Interviewer: The target is the DUF1318 domain-containing protein from Hellea balneolensis: MVFGAVPLQYVVGKSAYAQTMTAKQIVDAAKAQGLVGETIAGYLAVVNGSASAEIQAAVNEINIRRKSVYTKMAREQGVQVAEAARVVGEKLIAKAKPGEKVMLENGVWTTKS

The starting minibinder is: NDDEIDPESGLTPAQRRRNARKIERLVFKRQVQTYRAAVAAGGNPAKIRALLIRKYKWSDALVDLMFEIMKGDKALMAALAKVPQ

Predicted complex (target, then binder):
């Protein structure tokens, strides 16, 4: 739907749009299926390198939003963006549920225990 | 070896540890404390988000990230349980 041209209640697809999963919901479901996981770099990645267009788009959206946060943290603290991202990535991996995939420093996907 | 420069970052291990502590202090002393204050005042997740954005000037992206970092936090889980939708 063209942004700004249609009232919110006219998003009819709106029951479809209202029932359309957010990027977070898509990623949470994909994590539960072992298709997406947190990485030590602080960004989400697709586990086997291939995922539906919907999953890839959700991953990309969240990663873009995360990068904006890491960039601001890094600027504030006088450190590299990758350094800020890594600190957060360690915490996100720590919060991953048992059974979810995470990628640690060695670049290998590991199932959280 | 504390003298070895990591080729990717150009930093020594000591420099990397110092920089990691800066980010840890930012996130886990300032932002977590702000987050907890908003939880105590906000009531439900929508009000908590609004408070973090309007009073504390957090972006939506930062709110999303902090909710993810803090998932499983008992106070957040209690606030989420009050919103039946």
């Amino acid at each position: 739907m063209v942004f700004g041209a249609v009232p919110l209640q006219y998003v009819v697809g709106k029951s479809a749009y209202a029932q359309t999963m957010t990027a977070k919901q898509i990623v949470d479901a994909a994590k539960a299926q072992g298709l997406v996981g947190e990485t030590i770099a602080g960004y989400l990645a697709v586990v086997n390198g291939s995922a539906s267009a919907e999953i890839q788009a959700a991953v990309n959206e969240i990663n873009i939003r995360r990068k904006s946060v890491y960039t601001k943290m890094a600027r504030e603290q006088g450190v590299q963006v990758a350094e800020a991202a890594r600190v957060v990535g360690e915490k996100l991996i720590a919060k991953a549920k048992p059974g979810e995939k995470v990628m640690l420093e060695n670049g290998v996907w590991t199932t959280k225990s | 070896n504390d003298d070895e420069i990591d080729p990717e970052s150009g930093l020594t291990p000591a420099q990397r540890r110092r920089n990691a502590r800066k980010i840890e202090r930012l996130v886990f002393k300032r932002q977590v404390q702000t987050y907890r204050a908003a939880v105590a005042a906000g009531g439900n997740p929508a009000k908590i988000r609004a408070l973090l954005i309007r009073k504390y000037k957090w972006s939506d992206a930062l709110v999303d990230l902090m909710f993810e970092i803090m998932k499983g936090d008992k106070a957040l889980m209690a606030a989420l349980a009050k919103v039946p939708q």

Designer: All structures and binding effects here are model predictions, and experiments might show something different.

Interviewer: Binder I23, in helix 1, rests against target M73, Q77, V79, A84 and V87. Is I23M a gain or a loss for binding?

Designer: A predicted loss. Methionine keeps the other contacts but loses V87. Branched isoleucine probably fits this largely nonpolar patch better than a flexible chain does.

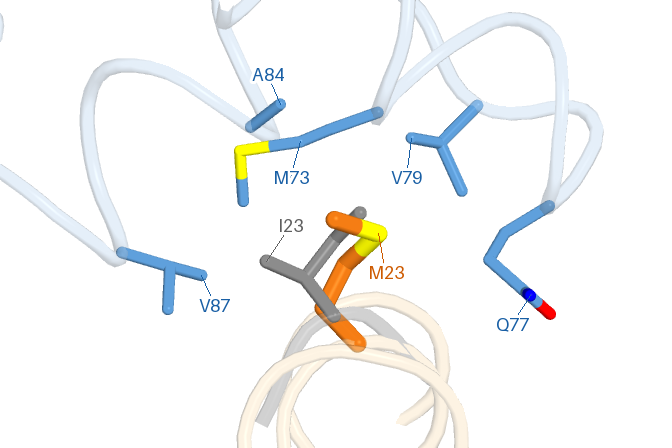
I23M beside target M73, Q77, V79, A84 and V87, with the old side chain gray, the new one orange and target residues blue. Each close-up shows one of several predicted models, with close polar atoms joined by dashes; the text counts only contacts that most of the models share.

Interviewer: Consider G72W, at a loop glycine that grazes target K95. Does it raise, lower or preserve binding?

Designer: It sharply lowers predicted binding. The mutant has no reliable placement on the target. The loop may need glycine's backbone freedom, or lack room for tryptophan.

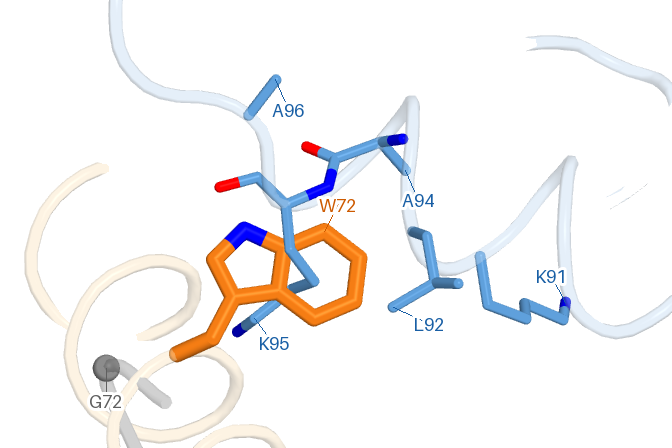
G72W overlaid on the earlier pose, near target K91, L92 and K95.

Interviewer: Binder N19, in helix 1, touches target V79 and hydrogen-bonds to E83. After N19K, how well does it bind?

Designer: Much less well, the prediction says, and its position becomes uncertain. Lysine might seem a natural partner for E83, but the site may prefer a short, neutral amide.

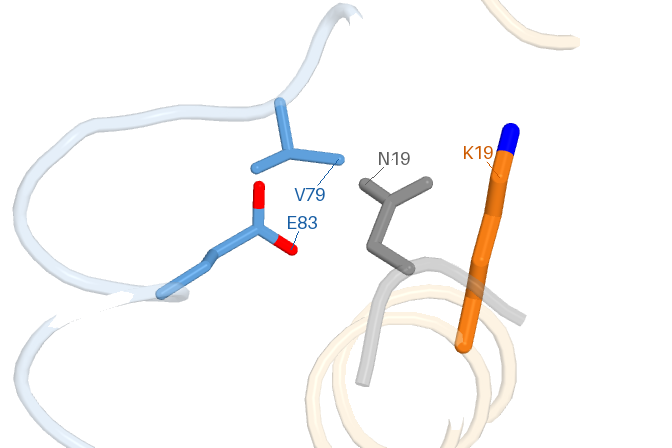
N19K overlaid on the earlier pose, beside target V79 and E83.

Interviewer: Binder Q31, also in helix 1, only brushes target M73. Is Q31M a gain or a loss?

Designer: A predicted gain, so Q31M joins the baseline. Methionine also only brushes M73, so the contacts don't explain it. A less polar side chain may suit those surroundings.

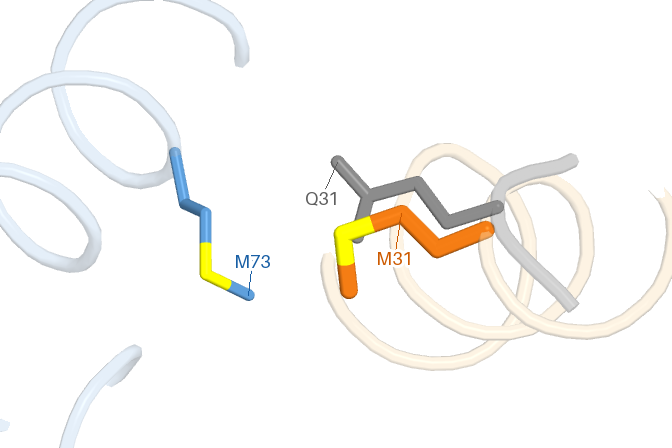
Q31M beside target M73.

Interviewer: Consider L26A/E68R. Binder L26, in helix 1, touches target Q77. E68, in helix 3, forms salt bridges with target K24 and K31, touches L92, and lies near acidic D28 and E38. What happens to binding?

Designer: It is predicted to fall steeply, with no dependable pose. Reversing the charge beside those lysines is a plausible cause, though the two mutations aren't separated.

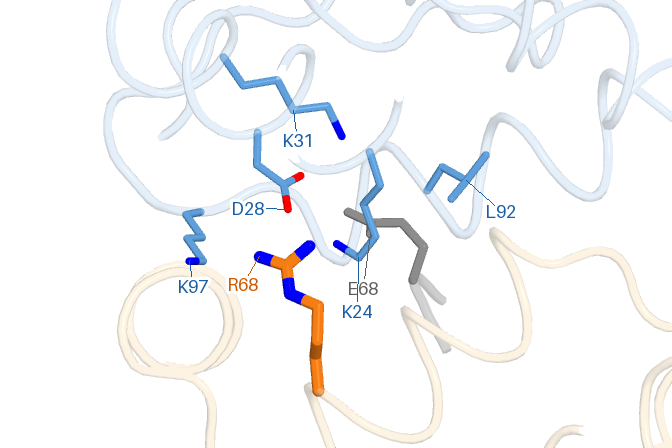
E68R overlaid on the earlier pose, near target K24, D28, K31 and L92.

Interviewer: After L26S alone, replacing the leucine against target Q77, how well does it bind?

Designer: About as well, by prediction, so the baseline stays. Serine hydrogen-bonds to Q77, perhaps making up for lost packing. Binder N19 loses its hydrogen bond to target E83 while binder R16 gains a salt bridge there. Leucine looks dispensable, which points suspicion toward E68R in the previous mutant.

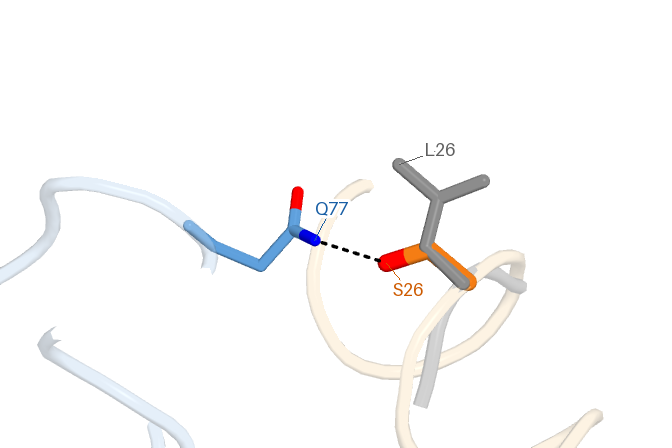
L26S beside target Q77.

Interviewer: N19Y/A20P replaces the asparagine bonded to target E83 and an alanine that skims target V87. Gain or loss?

Designer: A large predicted loss. Tyrosine only skims E83 and V87, proline hardly meets V87, and binder S9 loses its hydrogen bond to target Q80. Tyrosine's bulk or proline's strain on helix 1 could be responsible.

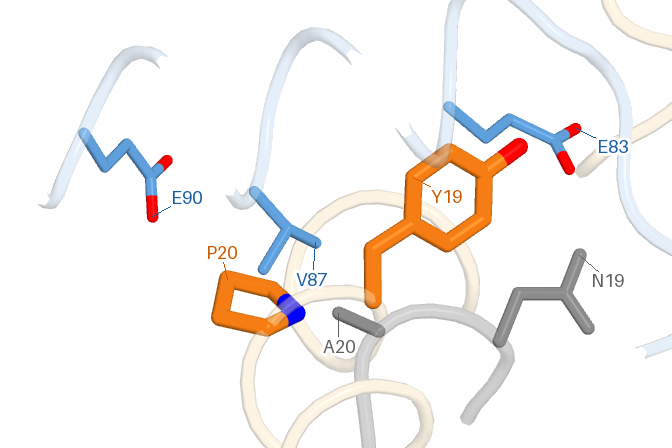
N19Y/A20P near target E83, V87 and E90, with the old binder overlaid on the new pose.

Interviewer: Consider I23M again, now with Q31M present. The isoleucine still touches target M73, Q77, V79, A84 and V87. Does binding rise, fall or hold?

Designer: Predicted binding falls a long way. This time methionine keeps all those neighbors, so losing V87 cannot be the whole explanation. Side-chain shape and rigidity probably matter.

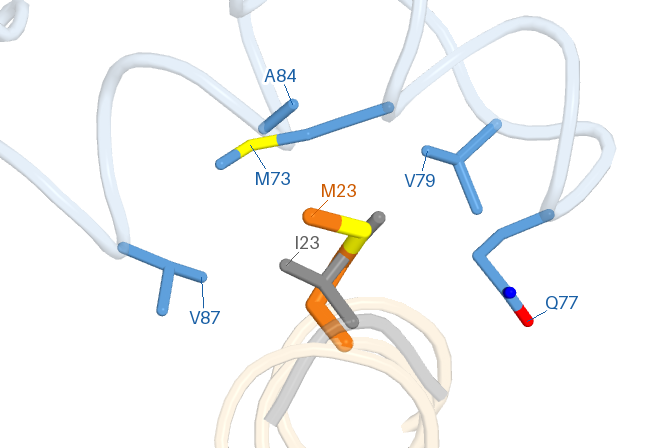
I23M among target M73, Q77, V79, A84 and V87.

Interviewer: In helix 1, binder R16 sits near the like-charged target R86, and F28 leans on target K91. How well does R16Q/F28I bind?

Designer: Less well, as modelled. Glutamine makes no lasting contact and isoleucine still meets K91, but the binder shifts. Despite new contacts along helix 1, S9 leaves target Q80 and N19 leaves target V79 and E83. That may outweigh any relief from repulsion.

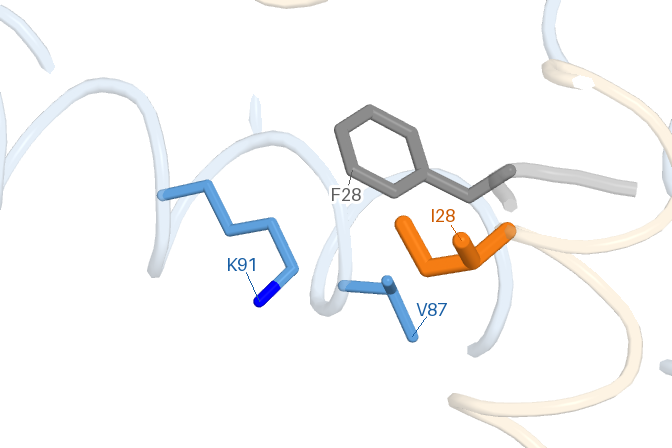
F28I beside target V87 and K91.

Interviewer: Binder K22, in helix 1, lies against target Q77 and hydrogen-bonds to its backbone. Is K22R a gain or a loss?

Designer: A predicted wash, and it isn't kept. Arginine makes the same bond, so either long donor seems adequate.

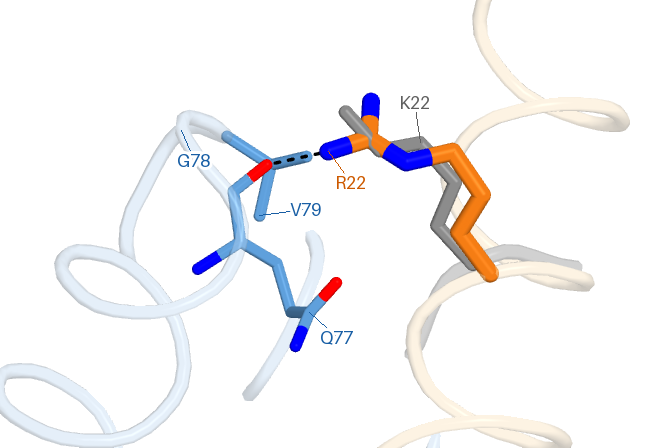
K22R beside target Q77, G78 and V79.

Interviewer: Consider the loop mutant K71E/D73I. Binder K71 has a backbone hydrogen bond to target K95, which D73 grazes. What does it do to binding?

Designer: It greatly lowers computed binding and leaves no trustworthy pose. That bond also vanishes harmlessly with L26S and K22R, so altered loop charge or shape seems a likelier cause.

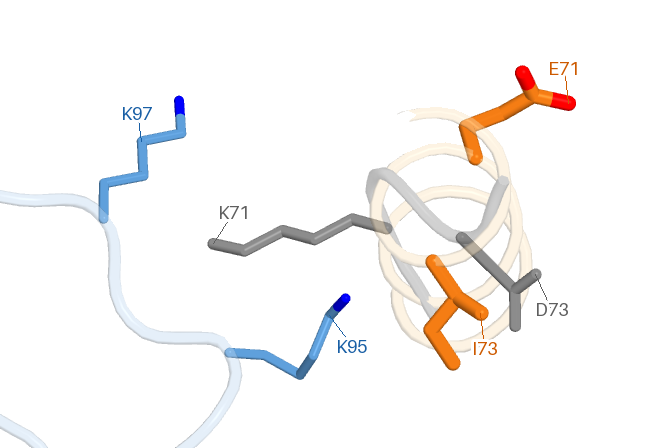
K71E/D73I overlaid on the earlier pose, near target K95 and K97.

Interviewer: After N19Y alone, at the asparagine touching target V79 and E83, how well does it bind?

Designer: Far less well in the prediction, even without the proline. Tyrosine touches V79 but loses the E83 hydrogen bond, and a new salt bridge from binder R16 to E83 doesn't rescue it. Together with N19K, this suggests the site needs something compact.

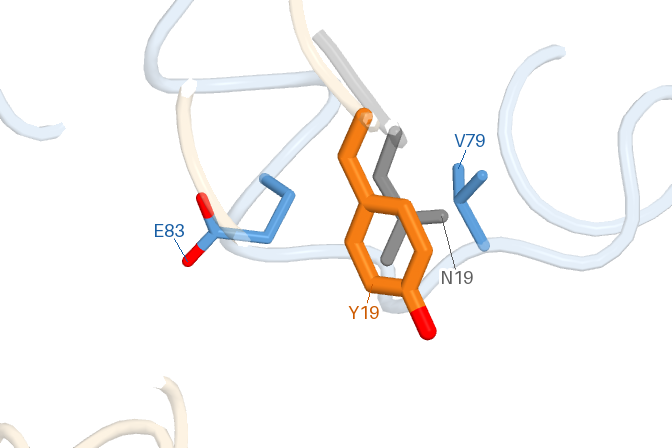
N19Y beside target V79 and E83.

Interviewer: Binder S9, in a loop, has a backbone hydrogen bond to target Q80. Is S9G a gain or a loss?

Designer: A modelled loss. Glycine has no persistent contact with the target. It may loosen the loop, and even a backbone bond depends on the chain staying in place.

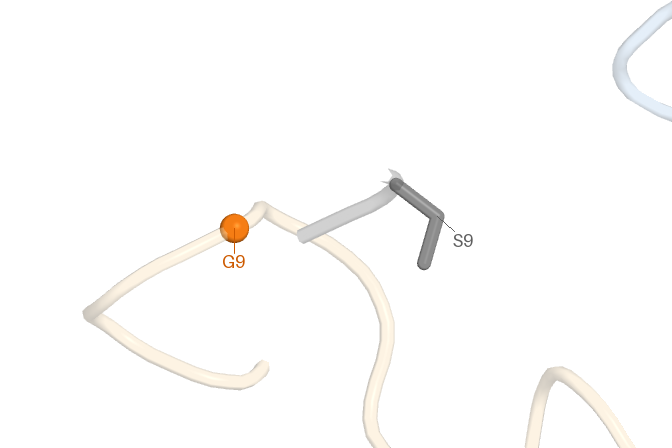
S9G, with the old binder overlaid on the new pose and no target residue close enough to draw.

Interviewer: Consider A46D, at a helix 2 alanine with no stable target contact. Does it raise, lower or preserve binding?

Designer: It raises predicted binding and enters the baseline. Aspartate makes no stable contact either. Elsewhere, binder L26 gains target M73 and V27 gains target K91, while binder K22 and E24 lose polar bonds. The effect seems indirect, with no clear cause.

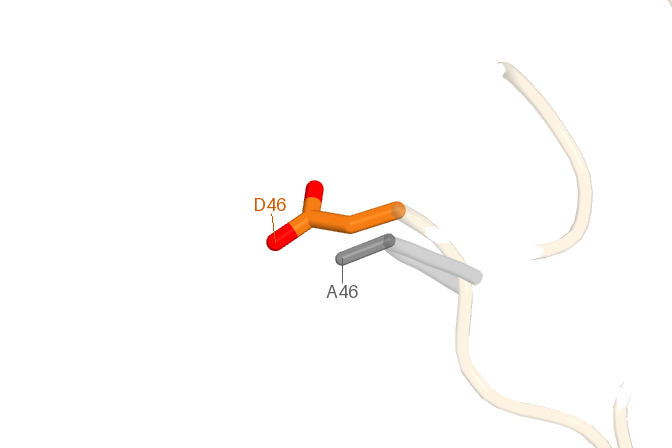
A46D, with no target residue close enough to draw.

Interviewer: Binder S59, in a loop, brushes target V69, and A61, in helix 3, touches target R65. How well does S59Y/A61Q bind?

Designer: About as well as before, by prediction, so neither is kept. Tyrosine lies against target V69 and K72, and glutamine retains R65. But binder L62 loses V69 and L65 loses target L92, so the changes may cancel.

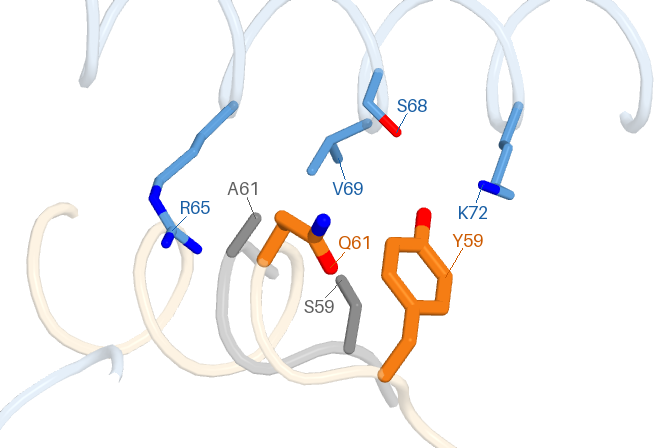
S59Y/A61Q beside target R65, S68, V69 and K72.

Interviewer: Binder L11, in a loop, grazes target Q80 and E83. L65, in helix 3, nestles among target R66, V69, Y70, V88 and L92. Is L11D/L65V a gain or a loss?

Designer: A heavy predicted loss, with no convincing pose. Valine may underfill that mostly hydrophobic pocket, or aspartate may repel E83. This mutant can't distinguish the two.

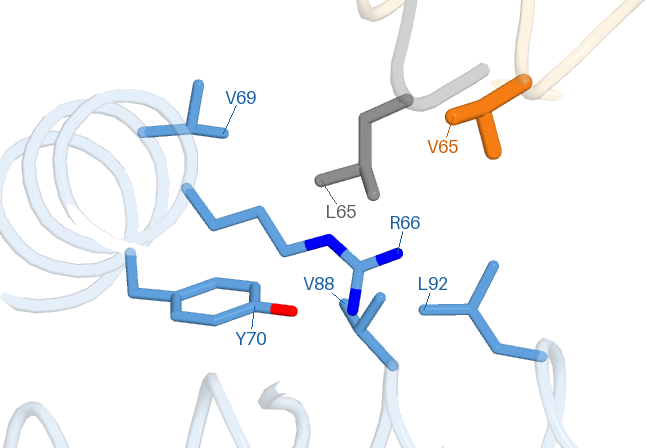
L65V overlaid on the earlier pose, among target R66, V69, Y70, V88 and L92.

Interviewer: Consider A38Y/D64Y. Binder A38, in helix 1, has no lasting target contact, and D64, in helix 3, forms a salt bridge with target R65. Does binding rise, fall or hold?

Designer: It is predicted to rise, and both join the baseline. Y64 trades the salt bridge for packing against target T20, M21, K24 and I62, plus a hydrogen bond to R66. Binder R49 also reaches target Y17, and E24 regains a salt bridge with target K91. Y38 makes no lasting contact, so Y64's broad ring is the likelier contributor, though neither mutation appears alone.

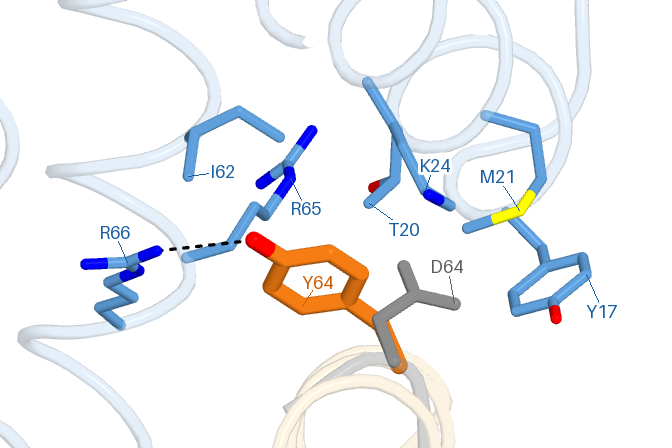
D64Y among target T20, M21, K24, I62, R65 and R66.

Interviewer: Binder D60, in helix 3, rests on target Y17. After D60Q, how well does it bind?

Designer: Predicted binding is about the same, so the baseline stands. Glutamine also rests on Y17, suggesting that this contact doesn't need a charge.

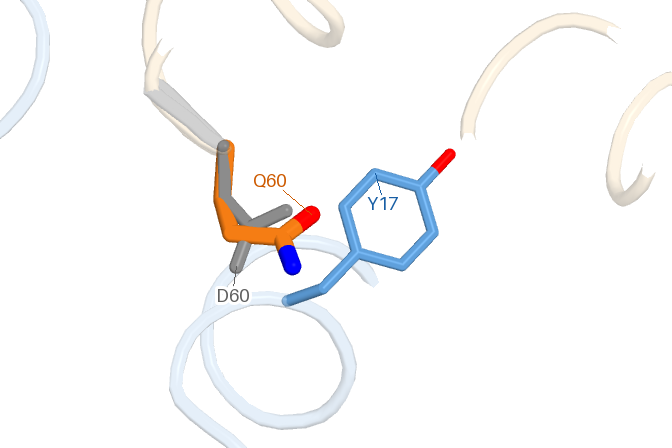
D60Q beside target Y17.

Interviewer: Binder V27, in helix 1, now touches target K91. Is V27P a gain or a loss?

Designer: A large predicted loss, with no reliable placement. Proline lacks the backbone hydrogen a helix needs, and probably distorts the stretch carrying binder N19 and I23.

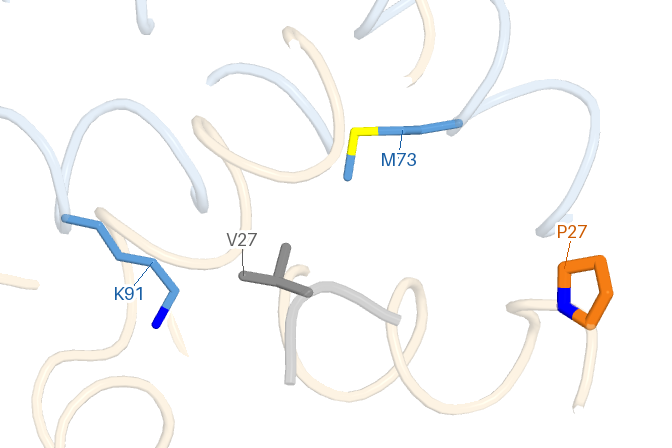
V27P overlaid on the earlier pose, near target M73 and K91.

Interviewer: Which design comes out best overall?

Designer: Q31M/A38Y/A46D/D64Y, which is predicted to bind far better than the start and has a confidently modelled interface: NDDEIDPESGLTPAQRRRNARKIERLVFKRMVQTYRAYVAAGGNPDKIRALLIRKYKWSDALVYLMFEIMKGDKALMAALAKVPQ

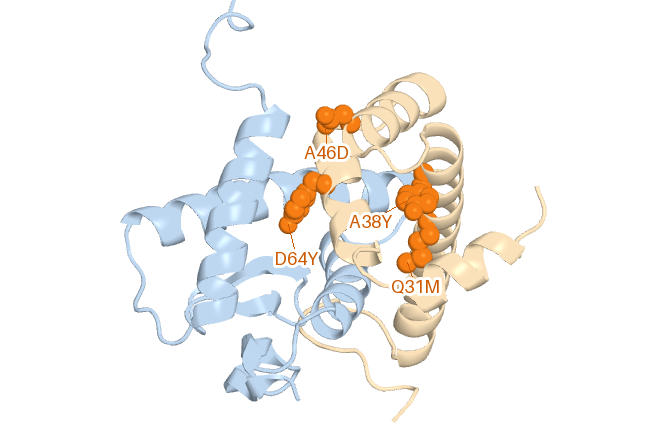
The final complex, with the target pale blue, the binder pale orange and the Q31M/A38Y/A46D/D64Y side chains as orange spheres.

Interviewer: What does this target want from a binder?

Designer: On helix 1, the predictions favor branched isoleucine at 23 against target M73, V79, A84 and V87, and compact asparagine at 19 beside target E83. They also favor serine at 9, in the loop by target Q80. On helix 3, they favor leucine at 65 in the pocket around target V69, Y70 and V88, tyrosine at 64 reaching target M21 and I62, and glutamate at 68 near target K24, though all three rest on paired mutations. Methionine at 31 and aspartate at 46 help for less obvious reasons, while positions 22, 26 and 60 tolerate the polar replacements tried singly.

The predictions disfavor long or bulky residues at 19, methionine at 23, glycine at 9, tryptophan at 72 and proline within helix 1. Both mutants that reverse a charge, at 68 or 71, also fare badly, although each carries a second mutation.